# Tuning an antibody Fv against a DUF995 protein

The surface this antibody covers lies on a DUF995 domain-containing protein from Hyphomicrobiales. It combines strands bearing hydrophobic and charged side chains with neighbouring loops rich in polar residues. All structures and binding effects described here are computed, not measured.

Target: MKFRLSVTALFFTCVPLSTTLSATLPEGATELSSQEVRSMYEGKSSDWKSVRIFFASDGSAKMVRKDKKAYGEGNWKVSGNKMCLTIETVQVASGKKQKVDDCYTWHKSGEKYFMRWSGDEAKADAYRDNEPSRLSKGDRVSKEFAGLKK

Starting Fv: VH: QVQLVQSGGEVKKPGASVKVSCKASGYTFTNSYVSWVRQAPGQGLEWMGWIIPATGKTKYAQKVQGRVSMTIDTHTSTANMELRSLRSDDTAVYYCAKTYYSSKGSGGDQEMAVWGQGTTVTVSS VL: DVVMTQSPLSLPVTLGQPASISCRSSQSLDFFEMKAMLSWFQQRPGQSPRRLIYKASNRDSGVPDRFSGSGSGTDFTLKISRVEAEDVGVYYCMQYRKTPYTFGGGTKVEIK

HC and LC denote the antibody's heavy and light chains, each numbered sequentially. Every candidate is built on and compared with the reference, the best design so far. The first reference is the starting Fv, which cannot be placed reliably on the target.

## 1. HC I52T and LC D30L/F32L

Predicted binding is essentially unchanged, so the reference stays. This candidate does acquire modelled contacts: HC Thr52 touches target Ala124, LC Leu30 meets target Gln98 and Val100, and LC Leu32 rests among target Trp48, Ile53, Leu85 and Val100. Why these bring no gain is unclear.

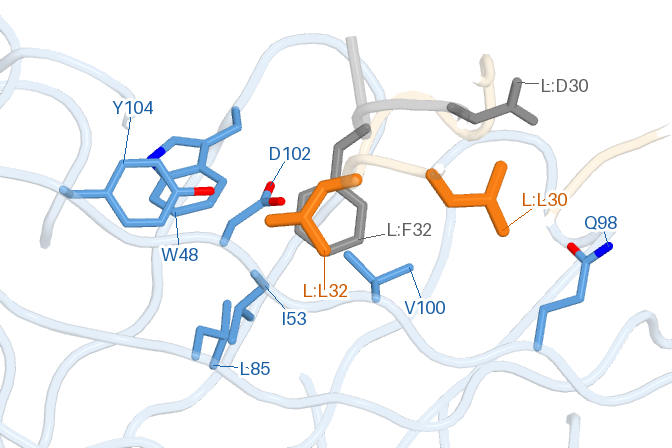
LC F32L and D30L near target Trp48, Leu85, Gln98 and Val100, with old side chains gray, new ones orange and target residues blue. Only one of the repeated predictions is pictured each time, with dashes for its possible hydrogen bonds; the text counts only contacts that most of the models share.

## 2. HC Y101H/S103K/S106A

These CDR-H3 substitutions reduce predicted binding and are dropped. They shrink an aromatic ring, add a positive charge and remove a hydroxyl, but neither design has a dependable pose to explain the loss.

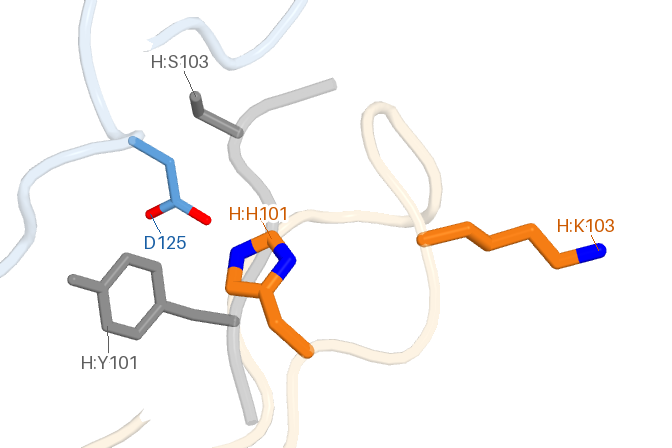
HC Y101H and S103K near target Asp125, with the old binder laid onto the new pose.

## 3. HC I52V/S106D and LC F31S

Predicted binding improves, and this candidate becomes the reference. The Fv now has a defined position, with HC Val52 against target Ala122 and LC Ser31 against target Trp117; HC Asp106 has no lasting partner. Smaller side chains may let CDR-H2 and CDR-L1 settle closer, though no substitution can be credited individually.

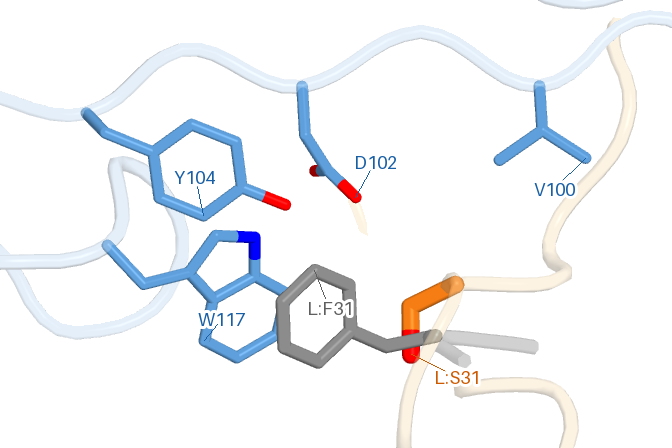
LC F31S beside target Val100, Asp102, Tyr104 and Trp117.

## 4. LC S31V/F32N

Predicted binding falls sharply, and the pose becomes uncertain. In the reference, LC Phe32 covers a hydrophobic patch formed by target Trp48, Met63, Leu85, Ile87 and Val100. Polar asparagine probably suits that patch poorly, and branched valine may fit less well than serine beside target Trp117.

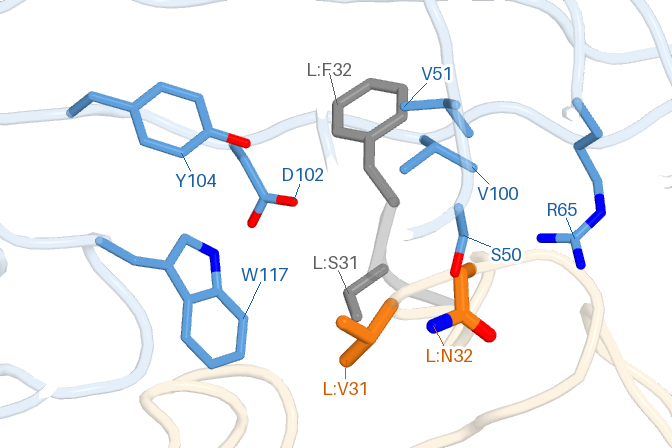
LC F32N and S31V laid onto the earlier pose, near target Val100, Asp102 and Trp117.

## 5. LC S28R/R97S

This pair greatly reduces predicted binding and leaves no reliable placement. LC Ser28 normally hydrogen-bonds to the backbone of target Lys99. LC Arg97, in CDR-L3, bonds to the backbone of target Asp101 and forms a salt bridge with target Asp102. Serine lacks that reach and charge, a plausible cause, although Arg28 may also contribute.

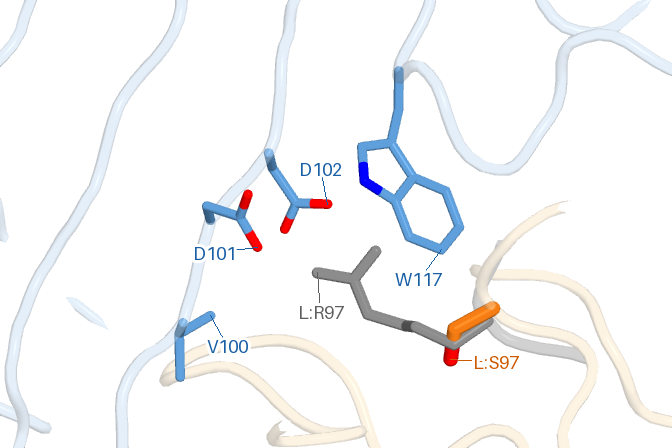
LC R97S laid onto the earlier pose, near target Asp101 and Asp102.

## 6. HC V34I

Predicted binding stays about level, and the substitution is not kept. Neither side chain at this CDR-H1 position contacts the target consistently. Elsewhere, LC Ser28 merely trades its hydrogen bond to the backbone of target Lys99 for one to target Gln98.

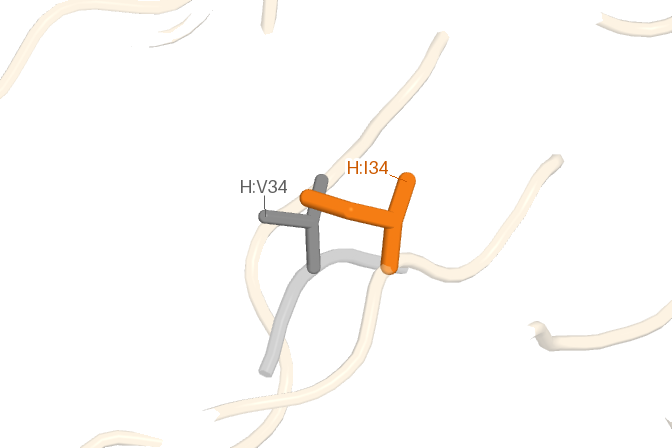
HC V34I, with no target residue close enough to draw.

## 7. HC Y33K and LC F32L/E33Q

The candidate shows reduced predicted binding, with no trustworthy pose. HC Tyr33 had leaned on target Ala122, LC Phe32 on the hydrophobic patch, and LC Glu33 had hydrogen-bonded to target Lys49 and Ser50. Losing the tyrosine ring or the glutamate's charge could matter, but the effects cannot be separated.

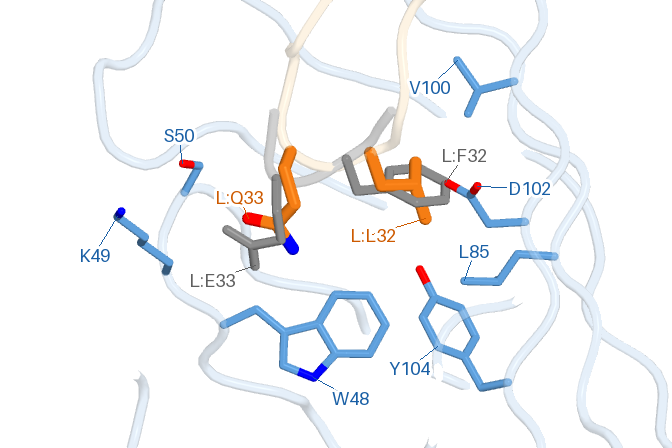
LC F32L and E33Q near target Trp48, Lys49, Ser50 and Leu85.

## 8. LC F32L/M34F

Predicted binding is improved, and both substitutions enter the reference. Leu32 covers less of the patch than phenylalanine, but retains target Leu85, Ile87 and Val100 and adds a backbone hydrogen bond to target Asp102. Phe34 takes over methionine's contact with target Trp117, pairing aromatic rings.

Nearby, LC Glu33 gives up its bond to target Ser50 and gains a salt bridge with target Arg128. HC Lys57 also moves away from the like-charged target Arg116. The benefit may come from this overall reseating.

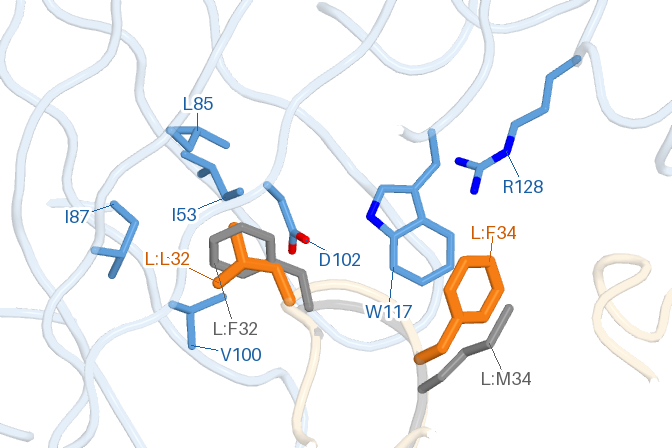
LC F32L and M34F among target Leu85, Ile87, Asp102, Trp117 and Arg128.

## 9. LC E33V

Alone, this substitution causes a large drop in predicted binding, and the pose is no longer dependable. Glu33 lies along target Trp48 while pairing with target Arg128. Short, uncharged valine cannot do both jobs, suggesting that this position needs reach and negative charge.

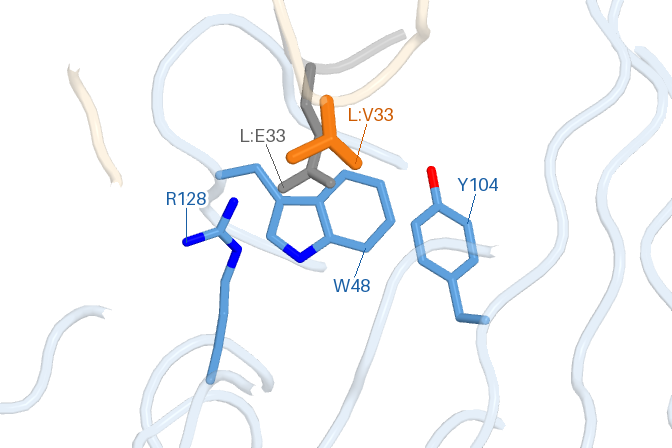
LC E33V beside target Trp48, Tyr104 and Arg128.

## 10. LC S28T/D30Y/E33M

Predicted binding is reduced. Thr28 preserves the hydrogen bond to target Gln98, and Tyr30 adds one to target Arg65 where aspartate had only grazed the surface. Met33 contacts target Trp48, Tyr104, Met115 and Arg128 but cannot form a salt bridge, while LC Ser31 loses target Trp117. The extra packing apparently fails to offset these losses.

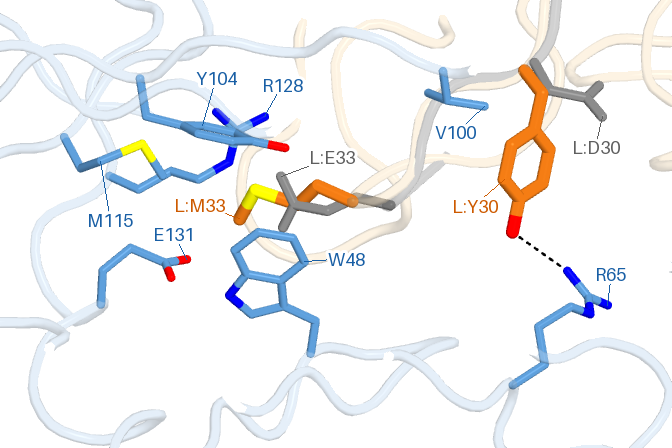
LC E33M and D30Y near target Trp48, Arg65, Met115 and Arg128.

## 11. HC N31R

Arginine improves predicted binding and is carried forward. Asn31, in CDR-H1, only brushes target Asp125, whereas the longer, positive side chain forms a salt bridge with it. That pairing probably accounts for the gain, even though HC Lys57 again approaches target Arg116.

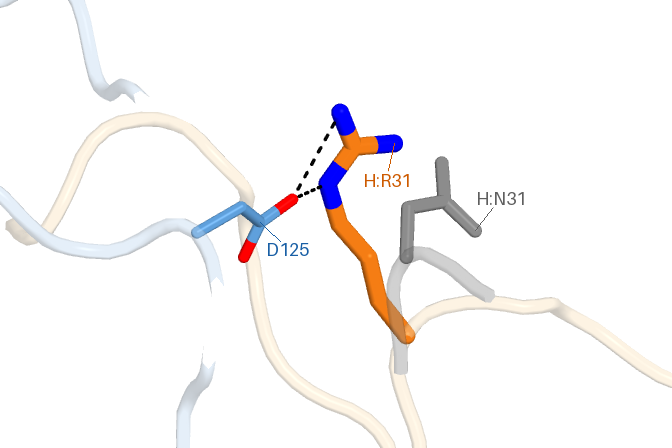
HC N31R beside target Asp125.

## 12. HC D109E and LC S28D/D30A

A steep reduction in predicted binding follows, with no reliable pose. In the reference, HC Asp109 pairs with target Lys123, LC Ser28 bonds to target Gln98, and LC Asp30 makes only glancing contact. Lengthening the first or charging the second could disturb the fit, but the cause is unresolved.

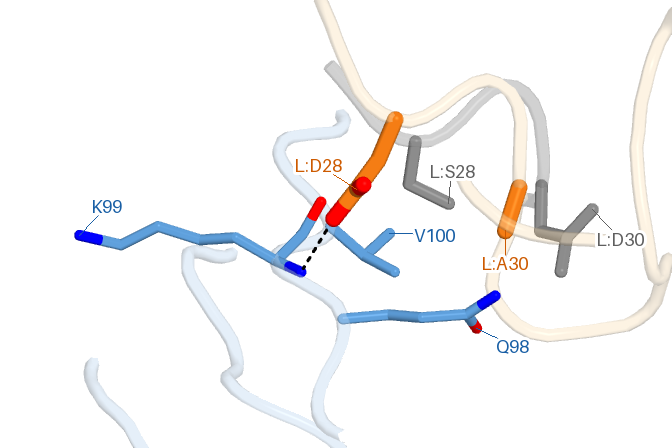
LC S28D and D30A near target Gln98, Lys99 and Val100.

## 13. HC R31L/S103I

Both substitutions together reduce predicted binding. Leu31 loses the salt bridge to target Asp125 and finds no stable replacement. Ile103 only skims target Thr20, where serine had a backbone hydrogen bond to target Ser22. The result is consistent with the value of arginine at HC 31, although position 103 may share responsibility.

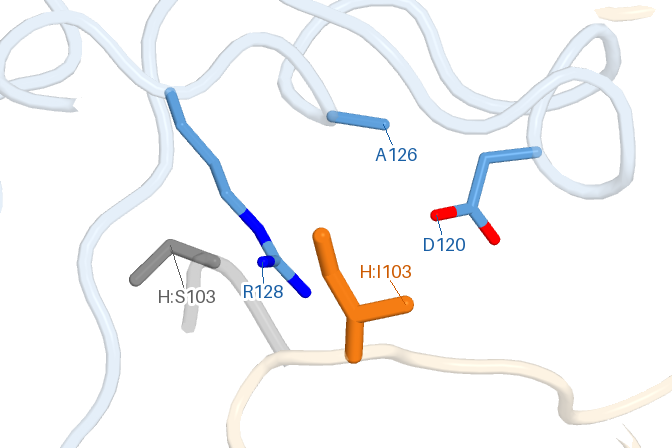
HC S103I near target Asp120, Ala126 and Arg128, with the old binder laid onto the new pose.

## 14. HC W50Y/S103A and LC S31W

Here predicted binding is much reduced. HC Tyr50 keeps target Ala122 but loses target Glu121, and HC Ala103 no longer bonds to target Ser22. LC Trp31 leaves target Trp117 for Met63, Ile87, Val100 and Asp102. Meanwhile LC Leu32 loses its contact with target Ile87 and its backbone bond to target Asp102, so the bulky ring seems to displace its neighbour.

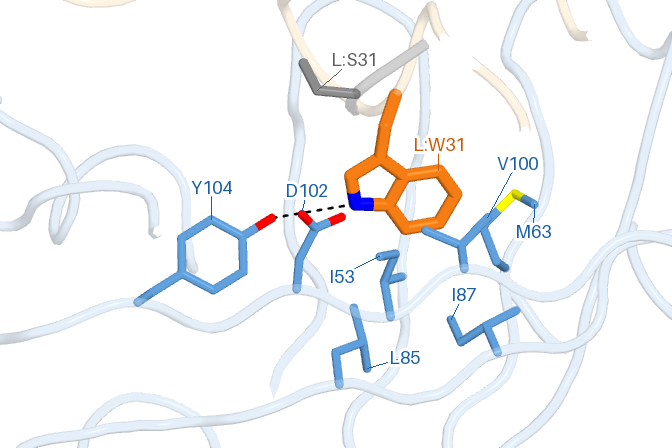
LC S31W near target Met63, Ile87, Val100 and Asp102, with the old binder laid onto the new pose.

## 15. HC K59D and LC D30E

Predicted binding drops markedly. LC Glu30, like aspartate, scarcely meets target Gln98 and Val100. The likelier cause is the charge reversal in CDR-H2, which removes HC Lys59's salt bridge with target Glu121. HC Trp50 also loses target Glu121, and a new salt bridge between HC Glu111 and target Lys123 does not compensate.

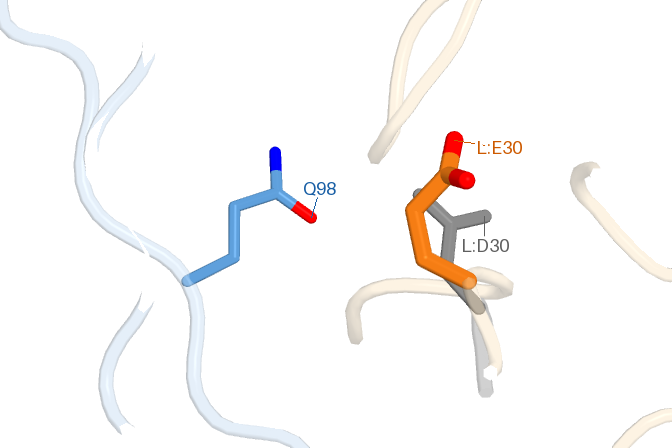
LC D30E beside target Gln98.

## 16. HC D109T

Predicted binding improves, making this candidate the reference. Threonine replaces the salt bridge to target Lys123 with a hydrogen bond. The contacts alone do not explain the gain; perhaps a small neutral group costs less to strip of water or better suits the shape of CDR-H3.

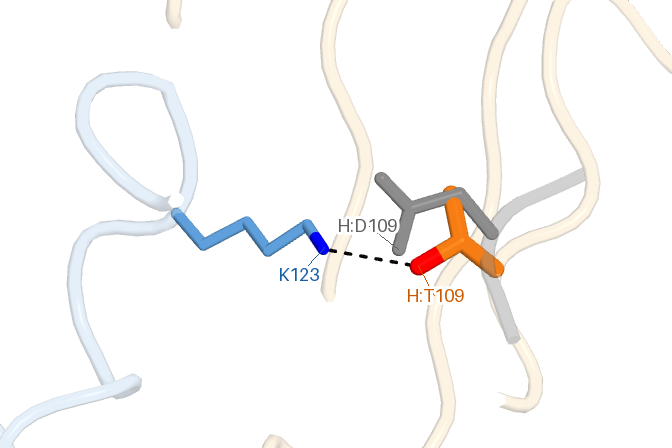
HC D109T beside target Lys123.

## The resulting design

The best design is candidate 16, carrying HC N31R/I52V/S106D/D109T and LC F31S/F32L/M34F. Its predicted binding is greatly improved over the start, though confidence in the modelled interface is only moderate.

Final Fv: VH: QVQLVQSGGEVKKPGASVKVSCKASGYTFTRSYVSWVRQAPGQGLEWMGWIVPATGKTKYAQKVQGRVSMTIDTHTSTANMELRSLRSDDTAVYYCAKTYYSSKGDGGTQEMAVWGQGTTVTVSS VL: DVVMTQSPLSLPVTLGQPASISCRSSQSLDSLEFKAMLSWFQQRPGQSPRRLIYKASNRDSGVPDRFSGSGSGTDFTLKISRVEAEDVGVYYCMQYRKTPYTFGGGTKVEIK

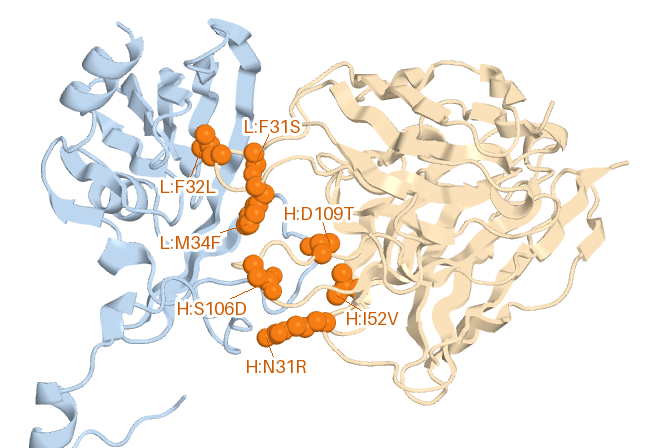
The final complex, with the target pale blue, the binder pale orange and side chains that differ from the start as orange spheres.

## What this target wants from a binder

On the target's strands, the predictions favor a closely fitted CDR-L1: a small residue at LC 31 and an aromatic at LC 34 against target Trp117, with leucine at LC 32 over target Leu85, Ile87 and Val100. LC Ser28 supplies a hydrogen bond to target Gln98. Around this packing they favor complementary charges, with LC Glu33 facing target Arg128 and LC Arg97 facing target Asp102.

On the target loop from Glu121 to Asp125, they favor positive side chains at HC 31 and HC 59 for target Asp125 and Glu121, respectively, and neutral threonine at HC 109 for target Lys123. HC Tyr33, Trp50 and Val52 enclose target Ala122.

The predictions argue against removing LC Glu33's charge, enlarging LC 31, making LC 32 polar, or giving up the positive charges at HC 31, HC 59 and LC 97. Valine at LC 33 is the only loss traced to a single substitution; the other cautions are inferred from combinations.